# Shaping a nanobody against an Azovibrio cupin

The target is a cupin domain-containing protein from Azovibrio restrictus.

Target sequence: MTAIIHFSTAQAEASLDHPRPERLLSAHNPARLTRNFYTHASGALSAGEWCCEPGRWRIAFAAGKAEYFHVLEGRLSIADESGLAVHFRAGEGGVIPAGFTGVFTVHEAVRKHYVVFELGDAQ

Starting nanobody, numbered sequentially along the chain: QVQLQESGGGLVQAGGSLRLSCAASGSTSSIYMMGWYRQAPGKQRELVAVIFLGIILYADSVKGRFTISRDNAKNTVYLQMDSLRPEDTAVYYCNAKTSGRPFGEYWGQGTQVTVSS

Structure prediction before any mutation:
């Protein structure tokens, strides 16, 4: 039987990570927590929630990876290689498209929902 | 500035329970993370549990035995410690982090928990 997953009541363990030091652009290396609530059987689609301390780091999405997100709390911005930044605060959402390279900045500790699509031909 | 006051420590037999409290006062509106760390004699301070914007992380050694919760109205975080073991003996410290420039990190004075066998 397949059941609907409600993020407010679902159970998932949080996992902790940090940006890699070689990508880090802020003095403080921010802690990030992820609760992943769903992974499609193909492995290509996952959905959950994420929070992050203020900080700044480089991102590079593979050609097969894209992310939808919706900000619940805090503020973030994503800038392309030209430095053009797009800002997001609570109630706003966006897409990081496949192949995107740029800079992710958390200005105030952020919580967001995400859906990640990633075509995986590597294990 | 934030001040943190722990309470609830003490001596308990193995298998017993304690509930720690940490009340935050001062400039508390910008707190985004609160939690508990512990330090046993001769060891480094280690994470026990944190609440980060509503997302909870536990150390592996306490999962299933400890429960962290927060009363936002009182700016108070609690640690319910069940099935206590002698290796849980430590000074338990409350920690809080605030948004701002610069970021603030604050610690309580600590409360001793001693678990006898």
């Amino acid at each position: 039987m397949t059941a609907i997953i409600h993020f407010s009541t679902a159970q998932a363990e949080a996992s902790l990570d940090h940006p890699r030091p070689e990508r880090l652009l802020s003095a403080h290396n921010p802690a990030r927590l992820t609760r992943n609530f769903y992974t499609h059987a193909s492995g290509a689609l996952s959905a959950g929630e994420w929070c992050c301390e203020p900080g700044r780091w480089r991102i590079a999405f593979a050609a097969g990876k894209a992310e939808y997100f919706h900000v619940l709390e805090g503020r973030l911005s994503i800038a392309d290689e030209s430095g053009l930044a797009v800002h997001f605060r609570a109630g706003e959402g966006g897409v990081i498209p496949a192949g995107f390279t740029g800079v992710f900045t958390v200005h105030e500790a952020v919580r967001k929902h995400y859906v990640v699509f990633e075509l995986g031909d590597a294990q | 500035q934030v001040q943190l006051q722990e309470s609830g420590g003490g001596l308990v037999q193995a298998g017993g329970s304690l509930r720690l409290s940490c009340a935050a006062s001062g400039s508390t509106s910008s707190i985004y993370m609160m939690g508990w760390y512990r330090q046993a004699p001769g060891k480094q301070r280690e994470l026990v549990a944190v609440i980060f914007l509503g997302i909870i992380l536990y150390a592996d050694s306490v999962k299933g035995r400890f429960t962290i919760s927060r009363d936002n109205a009182k700016n108070t975080v609690y640690l319910q410690m069940d099935s206590l073991r002698p290796e849980d003996t430590a000074v338990y410290y409350c920690n809080a982090k605030t948004s701002g420039r610069p970021f603030g990190e604050y610690w309580g004075q600590g409360t001793q928990v001693t678990v006898s066998s």

Every structure and binding effect described here is computed rather than measured.

## CDR2 and the edge of CDR3

We begin with two binder edits, L to W at position 53 and L to M at position 57. The modelled interaction gets much weaker. W53 keeps the leucine's contacts with target A109, V110 and R111 and adds E73, but its backbone no longer hydrogen-bonds to R111. M57 lets go of target L33. Either edit could be responsible, and the starting design remains the current lead.

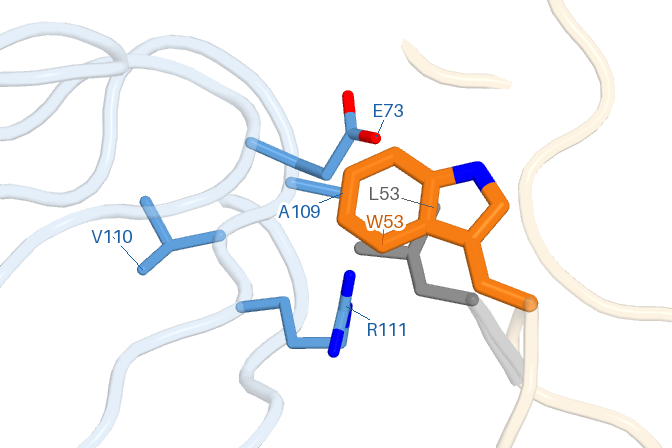
L to W at position 53 beside target E73, A109, V110 and R111, with the old side chain gray, the new one orange and target residues blue. In every panel, a dashed line is a polar contact in that particular model; some don't hold up in repeat predictions, and the text doesn't count them.

Next comes F to Y at position 103, and the modelled interaction hardly changes. The phenylalanine rests on target P54, while the tyrosine only grazes H28 and E53. The new hydroxyl seems to offer little, and F103 stays.

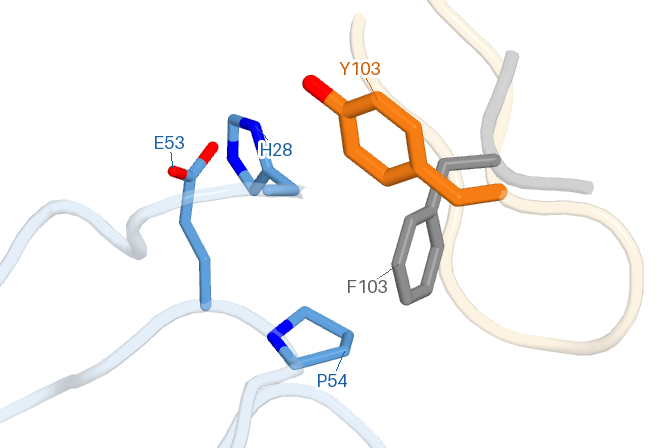
F to Y at position 103, with target H28, E53 and P54.

With I to D at position 55, the modelled interaction gets weaker. Isoleucine lies across target L33, R35, E49 and C51. Aspartate forms a salt bridge with R35, but loses C51 and brings its negative charge close to E49. That repulsion and the lost packing probably outweigh the bridge, so we keep I55.

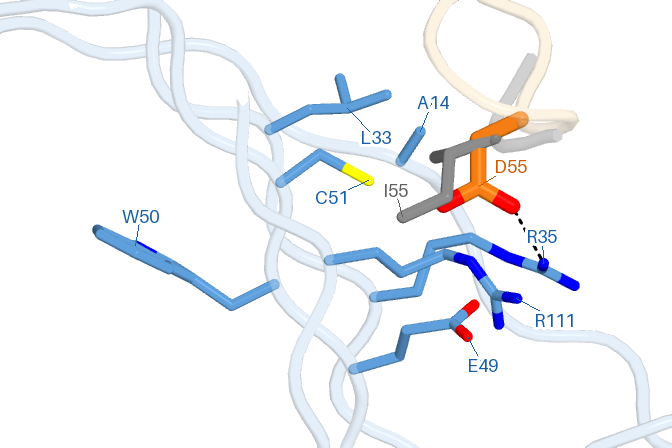
I to D at position 55, with target L33, R35, E49 and C51.

L to P at position 53 makes the modelled interaction far weaker and is dropped. The variant has no reliable bound arrangement, so we cannot read its contacts. Proline restricts the backbone and lacks an amide hydrogen, which may disturb the loop where leucine meets target A109 through R111.

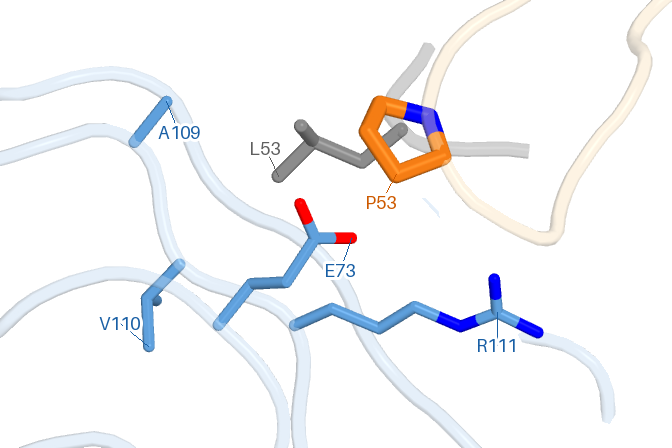
L to P at position 53, laid onto the earlier design's pose, with target A109, V110 and R111.

## Target E53 and the neighbouring strands

Now we try K to R at position 97. The modelled interaction gets stronger, and this becomes the current lead. Both side chains form a salt bridge with target E53, so the contacts alone do not explain the gain. Arginine's broad guanidinium group may meet the carboxylate at a better angle.

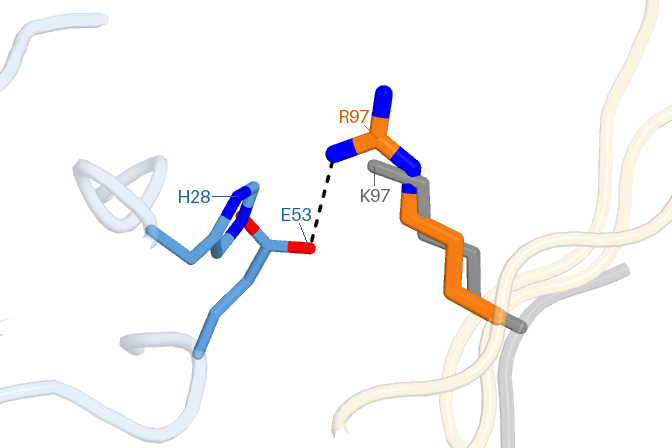
K to R at position 97, with target H28 and E53.

This round pairs I to M at position 55 with S to D at position 99. Together they strengthen the modelled interaction, and both enter the current lead. The long, flexible methionine keeps isoleucine's partners and extends to target A14, T34 and W50. D99 retains serine's hydrogen bond to the backbone of target A109 and adds contact with E108. Broader packing is a plausible cause, though we cannot divide the credit.

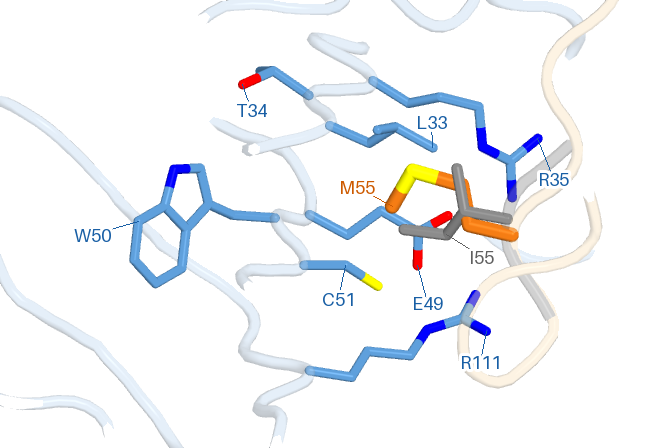
I to M at position 55, with target L33, T34, R35, E49, W50 and C51.

Take Y to W at position 32 together with F to H at position 52. The modelled interaction gets much weaker, and neither is kept. W32 loses tyrosine's hydrogen bond to target E53 and shifts from P54 toward C51 and C52. Phenylalanine covers target L33, C51 through E53, and A109, whereas the more polar H52 only brushes C51 and E73. Binder L53 also loses target A109 and V110, and new backbone hydrogen bonds elsewhere apparently cannot compensate.

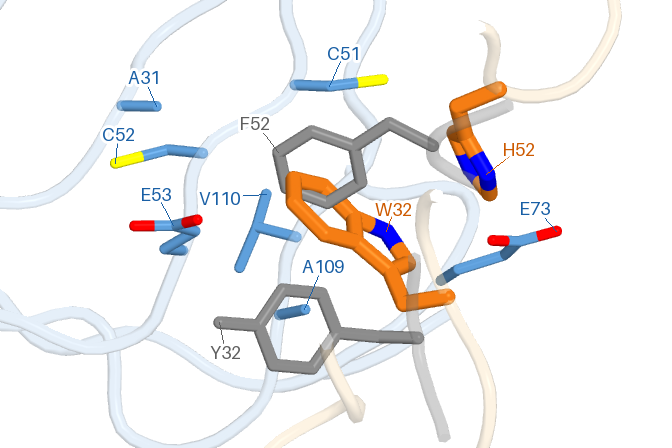
Y to W at position 32 and F to H at position 52, with target C51, C52, E53, E73 and A109.

After G to A at position 54 and L to N at position 57, the modelled interaction is weaker, so the current lead stands. Alanine presses against target R111, which glycine scarcely reaches, and binder L53 loses its backbone hydrogen bond there. N57 trades target L16 for L33. The added methyl may nudge the loop, or a polar amide may suit those leucines poorly.

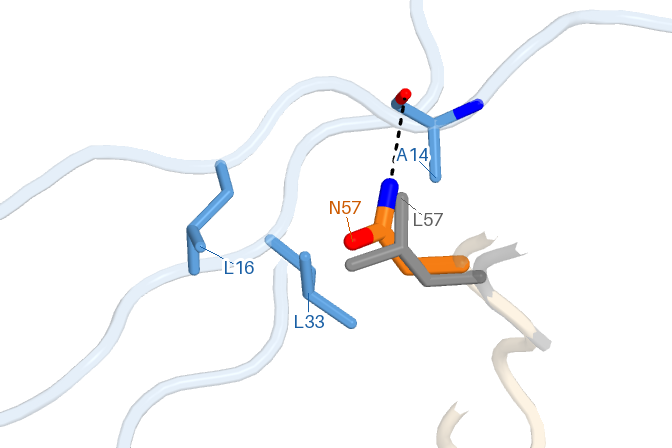
L to N at position 57, with target A14, L16 and L33.

The next pair is Y to R at position 32 and R to T at position 97. The modelled interaction weakens sharply, and we discard both. R32 touches only target A109, giving up tyrosine's packing against E53 and P54 and its hydrogen bond to E53. T97 offers that glutamate a hydrogen bond in place of a salt bridge. Loosening the hold on E53 from both sides is the likely cost.

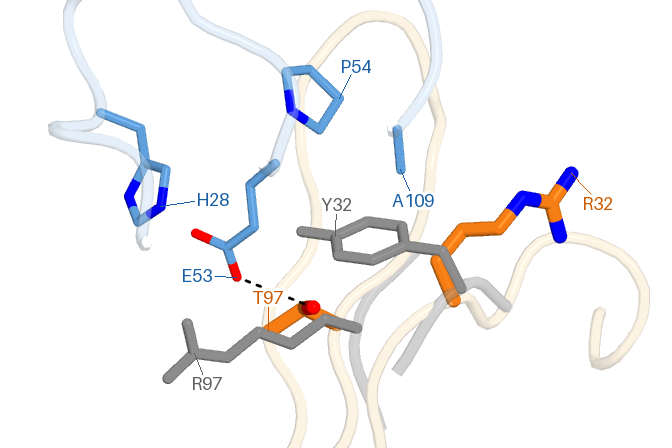
Y to R at position 32 and R to T at position 97, with target E53, P54 and A109.

We then combine M to N at position 33 with D to W at position 99. The modelled interaction gets far weaker, leaving the current lead in place. Methionine leans on target E53, but the shorter asparagine finds no lasting partner. W99 still meets target E108, yet loses the hydrogen bond to the backbone of A109. Either loss could matter.

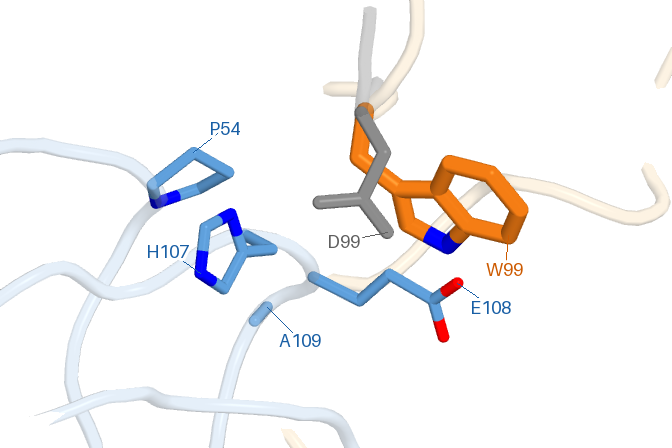
D to W at position 99, with target H107, E108 and A109.

## Binder positions 52 and 53 and their surroundings

Here the edits are F to Y at position 52 and L to F at position 53. The modelled interaction is much weaker, and both are set aside. Y52 gains hydrogen bonds to the backbone of target C52 and E53, and F53 adds contact with C51 and E73. However, the backbone bond to target R111 disappears, and binder M33 leaves target E53. Extra contacts need not mean a better fit, and the added bulk may displace the loop.

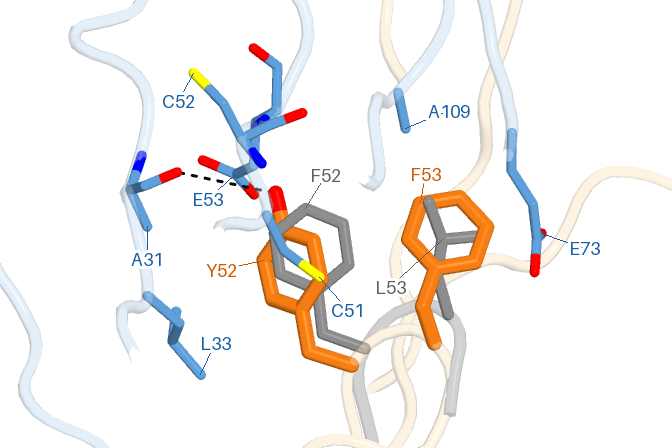
F to Y at position 52 and L to F at position 53, with target C51, C52, E53, E73 and A109.

We revisit F to Y at position 103, now in the current lead. The modelled interaction stays about the same. Both rings sit against target H28, suggesting again that the hydroxyl matters little. We keep phenylalanine.

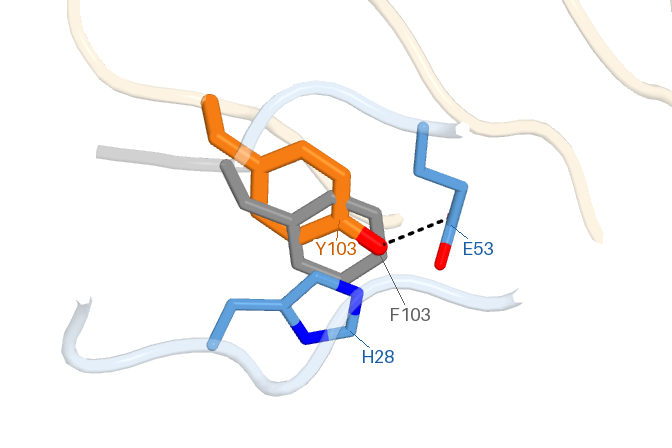
F to Y at position 103, with target H28 and E53.

L to T at position 53 arrives with D to T at position 99, and the modelled interaction gets much weaker. T53 still touches target R111, but loses the backbone hydrogen bond along with A109 and V110. T99 gives up target E108 and its hydrogen bond to A109. These short, branched side chains seem to fit poorly, and neither is retained.

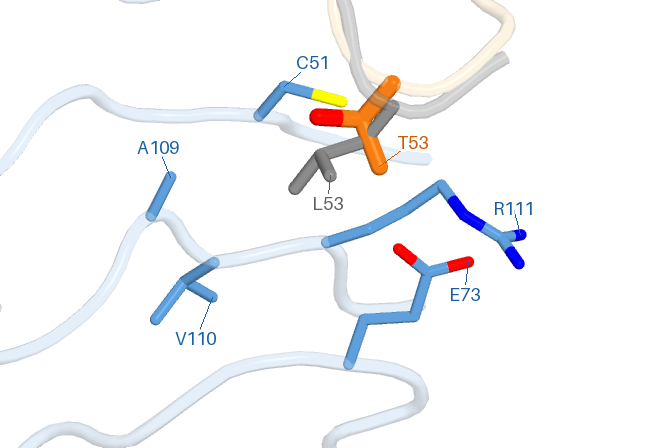
L to T at position 53, with target A109, V110 and R111.

Now consider F to M at position 52 with L to Y at position 57. The modelled interaction gets stronger, and the pair joins the current lead. M52 keeps target L33 and C51 through E53, releasing only A109. Y57 moves from target A14 and L16 to S15, L16 and L33, where a broad ring could cover both leucines. Binder R97 also settles against target E53. The gain belongs to the edits jointly.

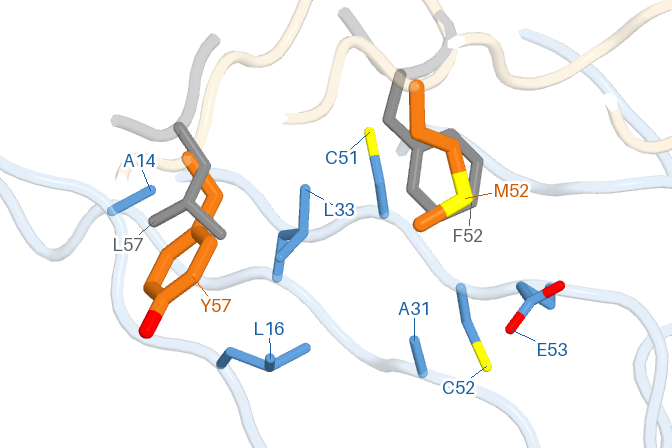
F to M at position 52 and L to Y at position 57, with target L16, L33, C51, C52 and E53.

With M to Y at position 52 and L to Y at position 53, the modelled interaction weakens greatly. The tyrosines make hydrogen bonds to the target backbone at C52, V110 and A109. Yet binder positions 52 and 57 both lose target L33, and position 53 loses its packing against V110 and its backbone bond to R111. Adjacent rings again appear to fit badly, so the current lead is unchanged.

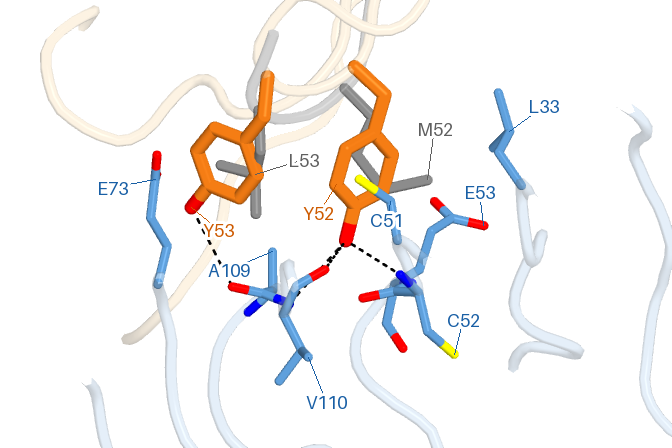
M to Y at position 52 and L to Y at position 53, with target L33, C52, A109 and V110.

M to L at position 52 leaves the modelled interaction essentially level, and methionine stays. Leucine covers the same target residues, L33 and C51 through E53, suggesting that either nonpolar chain serves. Notice that binder L53 loses its backbone bond to target R111 at no clear cost. That bond alone therefore seems unable to explain the earlier setbacks at position 53.

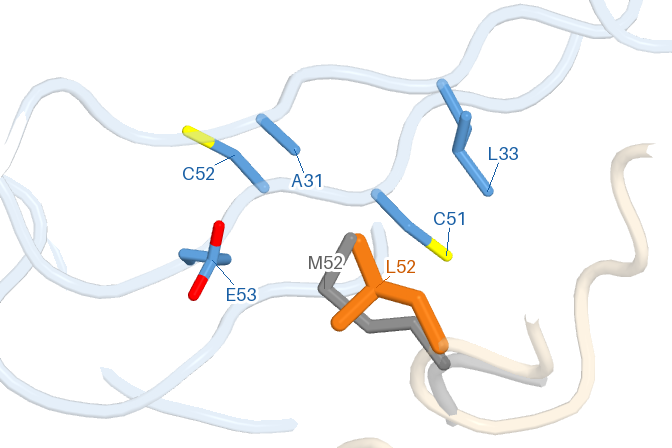
M to L at position 52, with target L33, C51, C52 and E53.

Next we make Y to F at position 32 and M to R at position 55. The modelled interaction gets weaker, and we keep neither. F32 preserves tyrosine's packing but has no hydroxyl to bond with target E53. R55 forms a salt bridge with target E49, but sits near the positive R35 and R111 and abandons much of methionine's footprint. As with aspartate, a charge here finds both a partner and a likely source of repulsion.

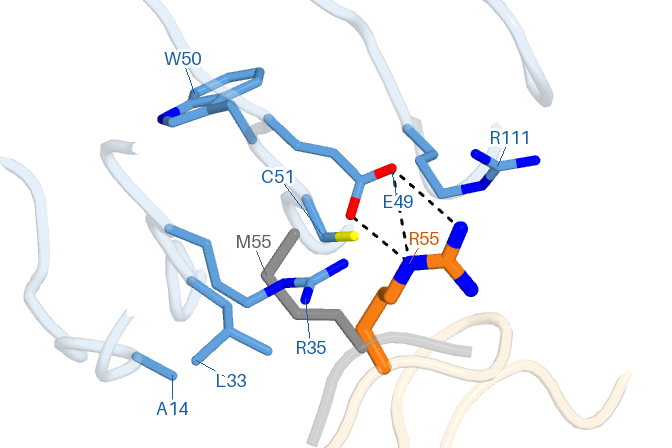
M to R at position 55, with target L33, R35, E49, C51 and R111.

D to N at position 99 brings no real change in the modelled interaction, so aspartate remains. Asparagine keeps the contact with target E108 and the hydrogen bond to the backbone of A109. The negative charge appears dispensable.

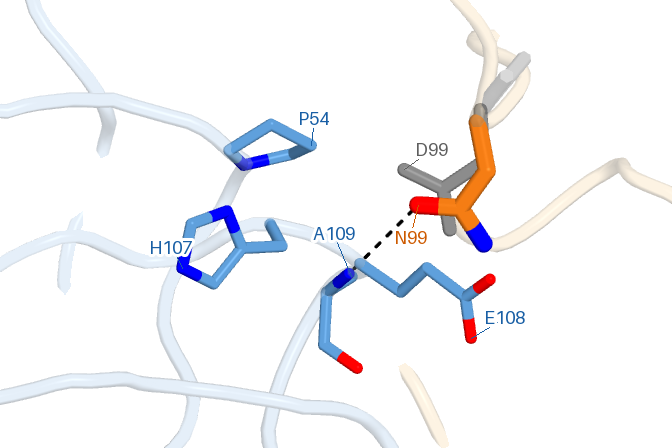
D to N at position 99, with target E108 and A109.

## What the target wants

The best design comes from the round that introduces M52 and Y57, and it also carries M55, R97 and D99. Its modelled interaction is far stronger than the starting design's, and its interface is predicted with confidence.

Final sequence: QVQLQESGGGLVQAGGSLRLSCAASGSTSSIYMMGWYRQAPGKQRELVAVIMLGMIYYADSVKGRFTISRDNAKNTVYLQMDSLRPEDTAVYYCNARTDGRPFGEYWGQGTQVTVSS

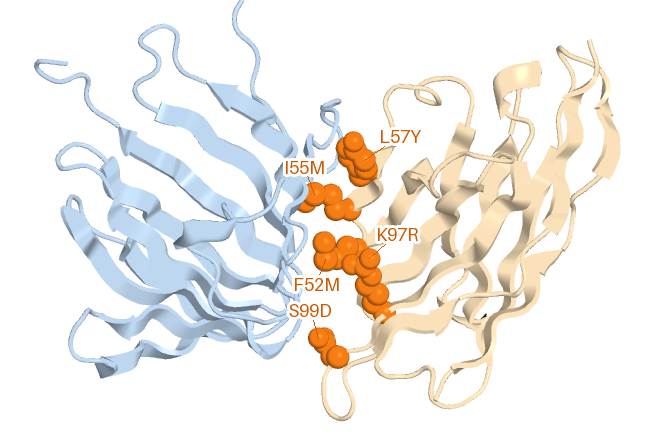
The final complex, with the target pale blue, the binder pale orange and side chains that differ from the start as orange spheres.

The predictions favor a largely nonpolar CDR2 lying across the target's strands. That means methionine or leucine at binder position 52 over target L33 and C51, and leucine at 53 against A109 through R111. It also means an uncharged, flexible methionine at 55 spanning R35 and E49, and tyrosine at 57 over L16 and L33.

Around target E53, they favor binder Y32 for a hydrogen bond, M33 for packing and R97 for a salt bridge. Position 99 suits a small polar residue, such as aspartate or asparagine, that bonds to the backbone of target A109. Position 103 accepts phenylalanine or tyrosine.

The predictions argue against charge at position 55, proline or other replacements for L53, polar rings at 52, and edits that loosen the hold on target E53. Much of that evidence comes from paired edits, so the case against any single residue is often tentative.